Student: Which surface of the target, a bacterial protein with a colicin D immunity domain, does our nanobody cover?

Target: MNLNEFKDCLAKIRENKENRAAQVQNFQNKIWNDEFDNMPENEKEILRTLAYDLDYYEPAQELRSEDPSYYGDERLVLEIEKVLSLL

Starting nanobody: QVQLVESGGGSVQAGGSLRLSCAASGSTFSYLRMAWFRQAPGKGREGVAVIGRTTHYADAVKGRFTISQDNAKNTLYLQMNSLKPEDTAMYYCAARPPGGRLYGLLEDEEYDYWGQGTQVTVSS

This is the structural model for those sequences.
Amino acid sequence: MNLNEFKDCLAKIRENKENRAAQVQNFQNKIWNDEFDNMPENEKEILRTLAYDLDYYEPAQELRSEDPSYYGDERLVLEIEKVLSLL
Amino acid sequence: QVQLVESGGGSVQAGGSLRLSCAASGSTFSYLRMAWFRQAPGKGREGVAVIGRTTHYADAVKGRFTISQDNAKNTLYLQMNSLKPEDTAMYYCAARPPGGRLYGLLEDEEYDYWGQGTQVTVSS
């Protein structure tokens, strides 16, 4: 995927609550499978940092008790907005 | 694949300190989720410490052990202070790839990569 395709992917996750957890997993899979196309290293690193942090995204509130770092949809949207502003 | 090699084990008297190291090889060290486990003779393997956004420790080692990580050196550390005879065990470095859910942070079945271990022996 190129940079614009990654931006579109993140924008869809931000705007569409339906199947959001599956979309997050798909984004993470593309990052960890190194599916970058003509991307600068700095932008790759920004995306990798987000994908790493998304391991703490847990939409089911009852599953967040093990670690205070787990977060839900509200913070997910804020983290995506931060990343989109950096790309 | 990831290779993990532990070092820093040895024999020490109770009250002493040791620092364990785990050298990781592979292109993705800074994105691995890493932990220390231990196994005493005749016992199951138990989680000791996990490093992440927050750190997690087994109750038996809280306040005495500190897990840390140096991404520039691809190395995980376990600083062990105030050692007790019950800390005697083979200590293992373990890692899991990112992208999985962070359940059972101290459960050994959640980790894919393991070192061969380093022996720590604490005499009274």
């Amino acid at each position: 995927m190129n940079l614009n395709e990654f931006k579109d992917c993140l924008a869809k996750i931000r705007e569409n609550k339906e199947n959001r957890a599956a979309q997050v997993q798909n984004f993470q899979n593309k990052i960890w499978n190194d599916e970058f196309d003509n991307m600068p290293e700095n932008e790759k690193e920004i995306l990798r940092t987000l994908a790493y942090d998304l391991d703490y995204y847990e939409p089911a509130q009852e599953l967040r008790s093990e670690d205070p770092s787990y977060y839900g949809d509200e913070r997910l949207v804020l983290e995506i907005e931060k990343v989109l502003s950096l790309l | 694949q990831v290779q993990l090699v532990e070092s820093g084990g040895g024999s020490v008297q109770a009250g002493g300190s040791l620092r364990l190291s785990c050298a990781a090889s592979g292109s993705t060290f800074s994105y691995l989720r890493m932990a220390w486990f231990r196994q005493a003779p005749g016992k199951g393997r138990e989680g000791v410490a996990v490093i992440g956004r927050t750190t997690h420790y087994a109750d038996a080692v809280k306040g005495r052990f500190t897990i840390s990580q140096d991404n520039a050196k691809n190395t995980l550390y376990l600083q062990m202070n105030s050692l007790k005879p019950e800390d005697t065990a083979m200590y293992y470095c373990a890692a899991r790839p990112p992208g999985g859910r962070l359940y059972g942070l101290l459960e050994d079945e959640e980790y894919d990569y393991w070192g061969q271990g380093t022996q720590v022996t604490v005499s009274s």

Tutor: It covers a helical face with the aromatics Trp32, Tyr52 and Tyr56 and the acids Asp53 and Asp55, plus a loop carrying Glu58, Glu66, Asp67 and Tyr70. Numbering runs sequentially along each chain, without an antibody scheme. All structures and binding effects here are predictions, however plausible, and none is measured.

Student: In the binder's CDR1, Tyr31 packs against the target's Trp32, Arg48 and Tyr52 and hydrogen-bonds to Glu45. What does Tyr31Arg do?

Tutor: It is predicted to be deleterious, and no reliable pose emerges. Arginine probably replaces the ring poorly and brings positive charge near the target's Arg48.

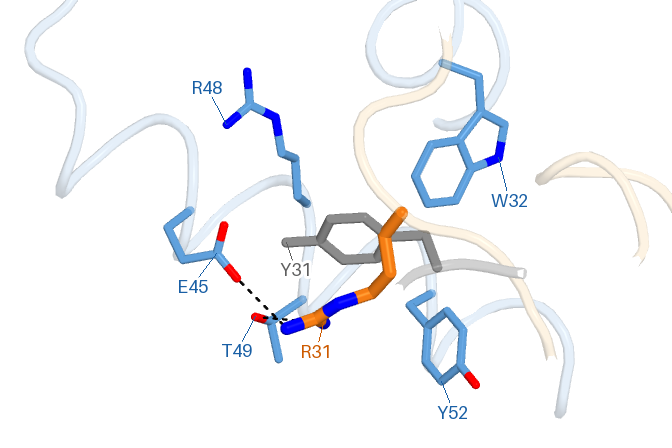
Tyr31Arg by the target's Trp32, Arg48 and Tyr52, with the old side chain gray, the new one orange and target residues blue. These views use one predicted model apiece and draw its polar contacts as dashes; a bond that most other predictions lack is treated as absent in the text.

Student: Leu102 in CDR3 rests on the target's Asp55, Tyr56 and Tyr70. What about Leu102His?

Tutor: That is computed to be unfavorable, with the binder's placement uncertain. A polar ring may suit the two tyrosines less than leucine does.

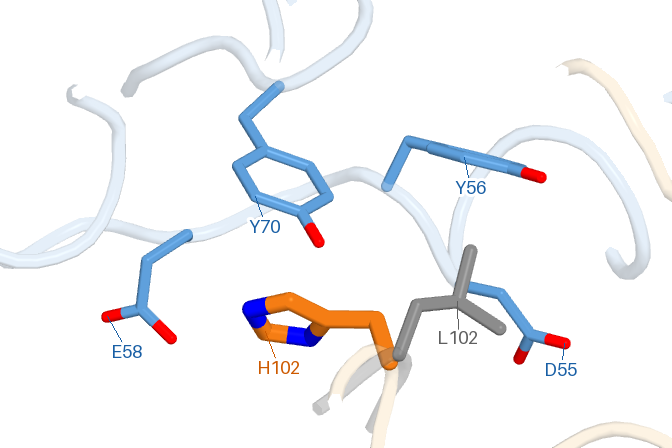
Leu102His with the target's Asp55, Tyr56 and Tyr70.

Student: And Leu102Tyr, against those same residues?

Tutor: It is inferior by the score, again without a dependable pose. Perhaps this spot prefers a compact, branched side chain to a ring.

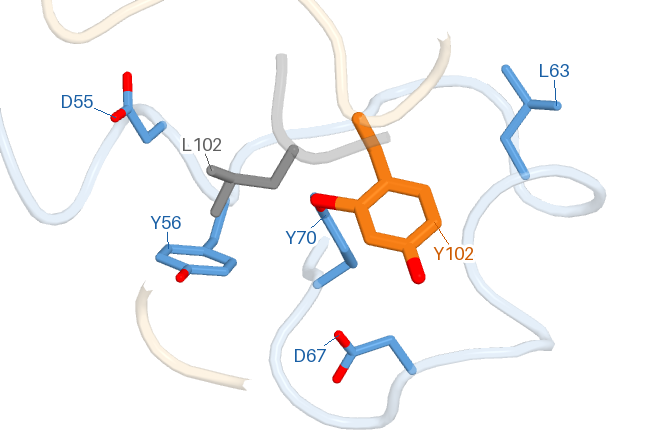
Leu102Tyr with the target's Asp55, Tyr56 and Tyr70.

Student: Suppose Tyr31Leu changes that CDR1 ring, while Leu32Phe enlarges a neighbor that grazes the target's Tyr52.

Tutor: The pair is predicted to diminish binding, and the complex is uncertain. Losing the ring could explain it, but so could the added bulk. The starting design remains the incumbent.

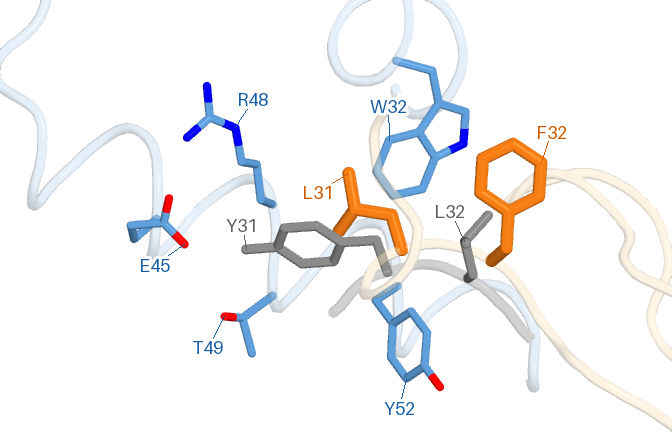
Tyr31Leu and Leu32Phe near the target's Trp32 and Tyr52.

Student: Tyr103 in CDR3 only brushes the target's Leu63, Glu66 and Tyr70. How does Tyr103His fare?

Tutor: It is predicted to boost binding greatly and becomes the incumbent. His103 hydrogen-bonds to the target's Glu58, and the binder's Leu102 gains a backbone bond with Asp55. The smaller polar ring may let CDR3 settle against this acidic surface.

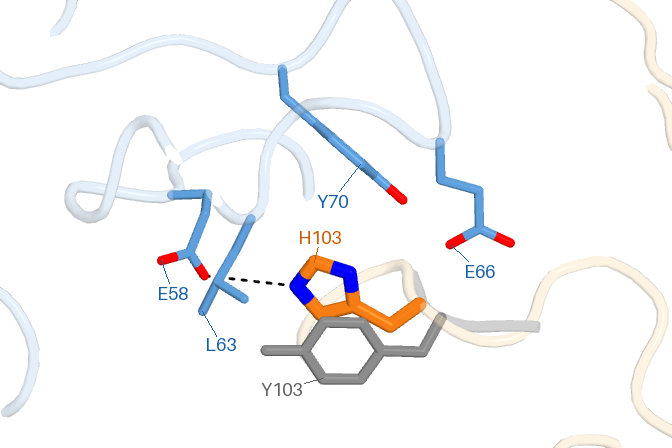
Tyr103His with the target's Glu58, Leu63, Glu66 and Tyr70.

Student: Tyr31Phe removes the hydroxyl that reaches the target's Glu45. What follows?

Tutor: The mutant is inferior to the incumbent by the score. The ring still packs, but the Glu45 bond disappears, as do CDR3 backbone bonds to the target's Asp55 and Glu66. Phenylalanine seems to offer nothing in exchange.

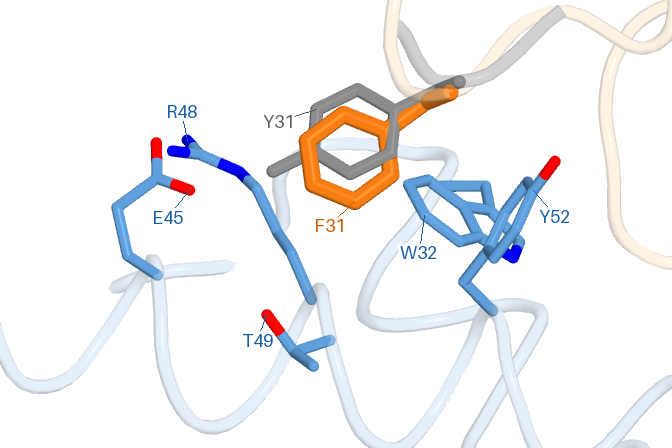
Tyr31Phe with the target's Trp32, Glu45, Arg48 and Tyr52.

Student: What about Tyr31Trp at that site, together with Gly100Thr in CDR3, where glycine hardly reaches the target's Asp55?

Tutor: This is computed to be favorable, and both mutations carry forward. Trp31 loses the hydrogen bond but spreads across the target's Trp32, Glu45, Arg48, Thr49 and Tyr52, while Thr100's backbone bonds to Asp55. Broader packing may repay the lost bond, though neither mutation is isolated.

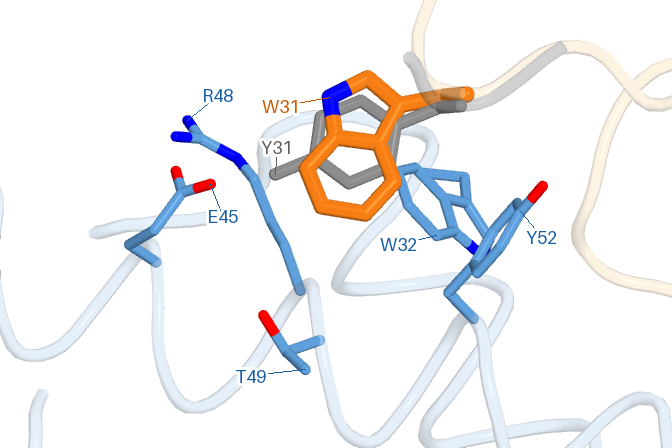
Tyr31Trp with the target's Trp32, Glu45, Arg48, Thr49 and Tyr52.

Student: The binder's His103 now just skims the target's Glu66 and Tyr70, and Leu106 skims Glu66. What of His103Trp with Leu106Lys?

Tutor: They are predicted to be very harmful, leaving no trustworthy pose. A large ring at 103 may crowd the loop, which would fit histidine outdoing tyrosine, but the lysine could also be responsible.

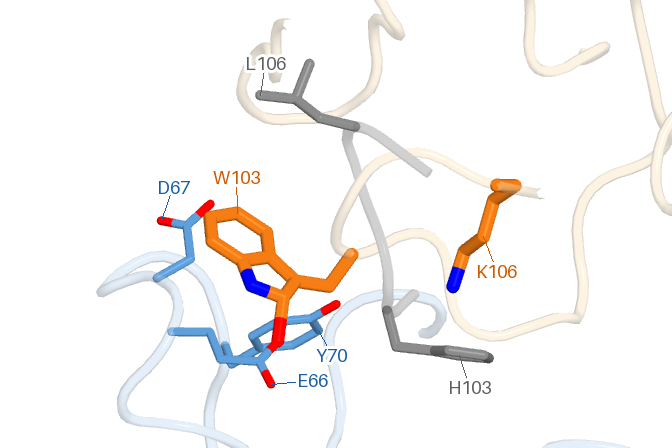
His103Trp and Leu106Lys near the target's Glu66, Asp67 and Tyr70.

Student: The backbones of Thr100 and Gly104 bond to the target's Asp55 and Glu66, respectively. How do Thr100Leu and Gly104Pro do?

Tutor: They are computed to be strongly unfavorable. The binder shifts, with Leu100 against the target's Ala21 and Pro59 and Pro104 against Leu63, and both bonds vanish. Proline lacks an amide hydrogen and restricts the backbone, making it a plausible culprit.

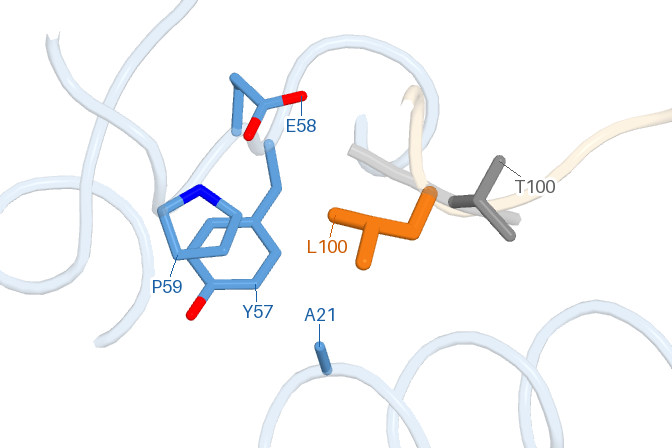
Thr100Leu in superposed binders, with the target's Ala21, Tyr57, Glu58 and Pro59.

Student: Thr54 in CDR2 hydrogen-bonds to the target's Asp67, and Leu102 still lies on Asp55, Tyr56 and Tyr70. What about Thr54Ile with Leu102Phe?

Tutor: The combination is predicted to diminish binding. Ile54 meets the target's Pro68 and Ser69 but has no hydroxyl for Asp67. Phe102 packs only on Tyr56 and swaps its backbone bond from Asp55 to Tyr70. Either change could account for the loss.

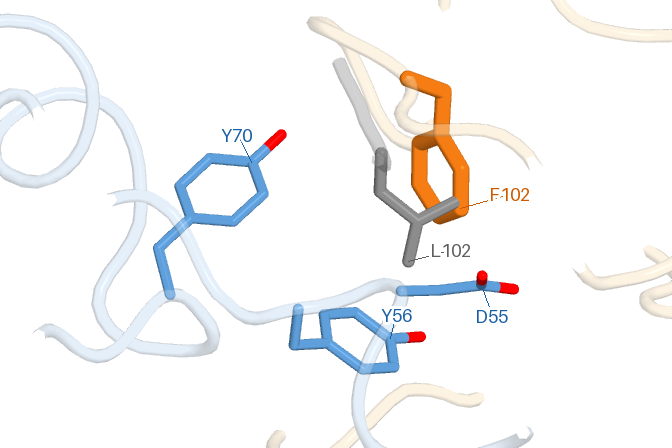
Leu102Phe with the target's Asp55, Tyr56 and Tyr70.

Student: Glu109 in CDR3 makes no lasting contact with the target. Does Glu109Asp matter?

Tutor: It is predicted to be neutral, so the incumbent stays. Aspartate keeps the charge and makes no steady contact either.

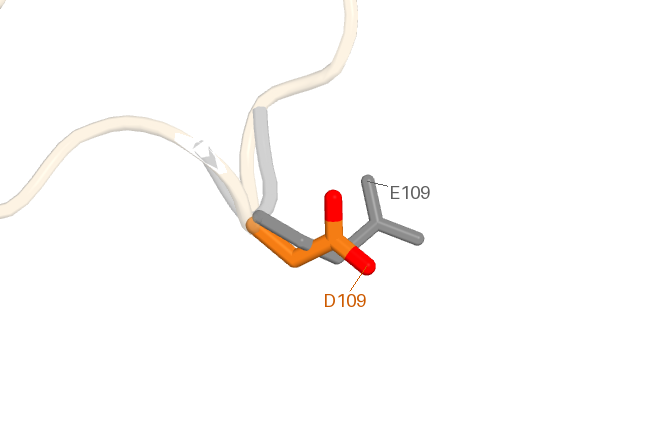
Glu109Asp, with no target residue close enough to draw.

Student: Thr54His and Gly104Ser alter the residues bonded to the target's Asp67 and Glu66. What is the result?

Tutor: The mutant is far inferior by the score. His54 lies against the target's Pro68 and Ser69 without the Asp67 bond, and Ser104 loses steady contact. Giving up two holds on the acidic loop is the likely cost.

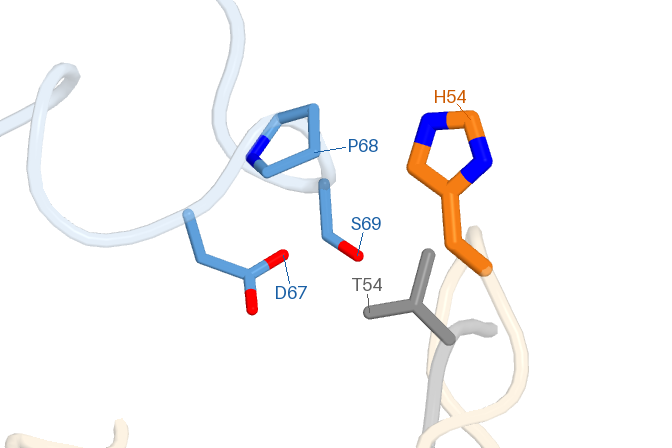
Thr54His with the target's Asp67, Pro68 and Ser69.

Student: Arg33 in CDR1 packs on the target's Tyr52, bonds to its backbone and forms a salt bridge with Asp55. What if Arg33Asn accompanies Thr100Ser, at another Asp55 contact?

Tutor: That is predicted to be highly deleterious. Both new residues make only glancing contact, and the binder's Leu102 loses its backbone bond too. The target's Asp55 seems to be left short of partners.

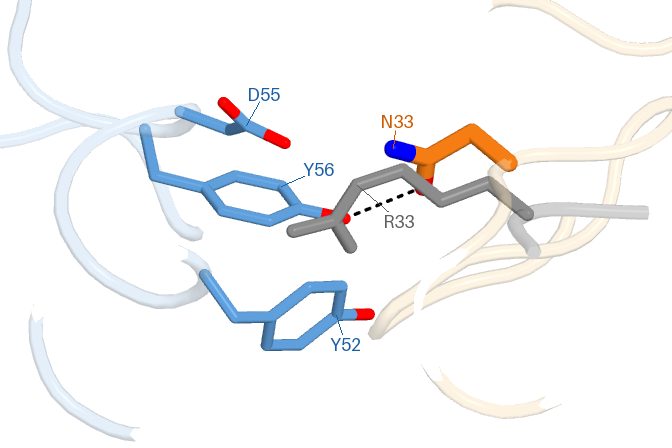
Arg33Asn with the target's Tyr52, Asp55 and Tyr56.

Student: Leu105 in CDR3 packs on the target's Glu66 and Asp67, with a backbone bond to Glu66. And Leu105Phe?

Tutor: It is computed to be unfavorable. Phe105 keeps those contacts and adds the target's Tyr70, but the binder's Leu102 stops packing there. The two side chains may compete for that ring.

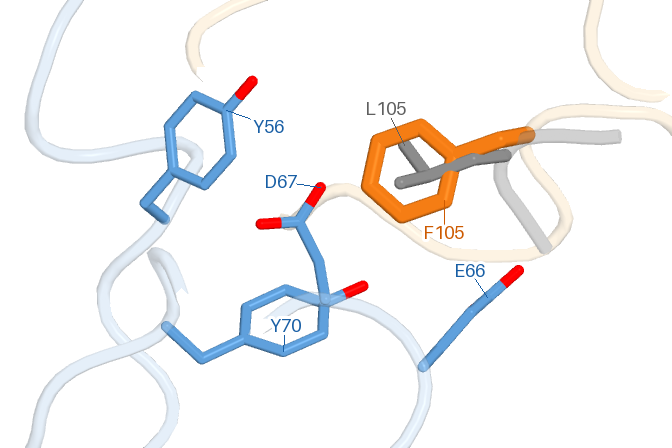
Leu105Phe with the target's Tyr56, Glu66, Asp67 and Tyr70.

Student: What about Arg33His, at the salt bridge to the target's Asp55, combined with Glu109Asp away from the interface?

Tutor: This mutant is predicted to be helpful and takes over as the incumbent. His33 hydrogen-bonds to the target's Asp55 and packs on Tyr52, Asp55 and Tyr56. Since Glu109Asp alone made little difference, histidine probably deserves the credit, its ring fitting the tyrosines while still engaging the acid.

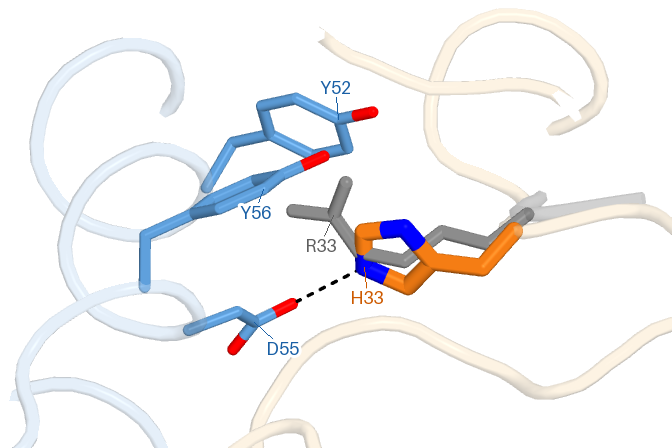
Arg33His with the target's Tyr52, Asp55 and Tyr56.

Student: Arg53 in CDR2 forms a salt bridge with the target's Asp53 and packs on Tyr56 and Ser69, though it is near Arg75. How about Arg53Asp with Leu102Glu, at the leucine on Asp55, Tyr56 and Tyr70?

Tutor: They are predicted to diminish binding sharply, and no convincing pose remains. Both put negative charge beside target aspartates, so repulsion probably outweighs any relief near Arg75.

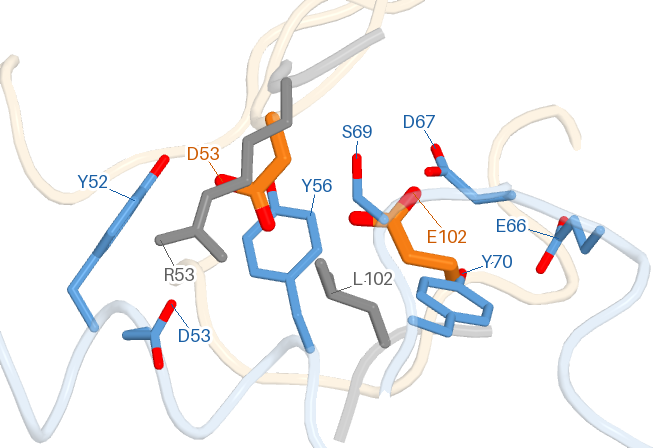
Arg53Asp and Leu102Glu laid onto the earlier pose, near the target's Asp53, Tyr56 and Tyr70.

Student: Which design comes out best overall?

Tutor: The one carrying Tyr31Trp, Arg33His, Gly100Thr, Tyr103His and Glu109Asp. It is far superior to the start by the score, with a confidently modelled interface.

Final nanobody: QVQLVESGGGSVQAGGSLRLSCAASGSTFSWLHMAWFRQAPGKGREGVAVIGRTTHYADAVKGRFTISQDNAKNTLYLQMNSLKPEDTAMYYCAARPPGTRLHGLLEDDEYDYWGQGTQVTVSS

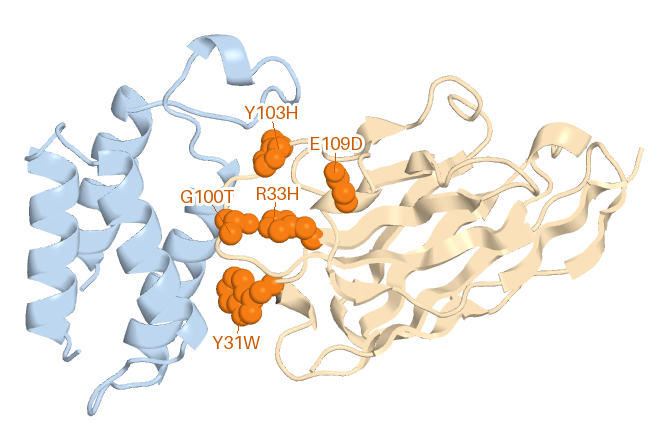
The final complex, with the target pale blue, the binder pale orange and side chains that differ from the start as orange spheres.

Student: So what does this target want from a binder?

Tutor: The predictions favor a broad aromatic at binder position 31, against the target's Trp32, Arg48 and Tyr52, and histidine at 33, beside Asp55. They favor keeping partners for the target's other acids: Arg53 for Asp53, Thr54 and His56 for Asp67, and Arg101 for Glu58.

In CDR3 they favor histidine at 103, leucines at 102 and 105, and glycine at 104, with backbone bonds from positions 99, 100 and 102 to the target's Asp55 and from 104 and 105 to Glu66. They disfavor rings at 102 or 105, negative charges facing the target's aspartates and changes that strip those acids of partners, though several of these lessons rest on paired mutations.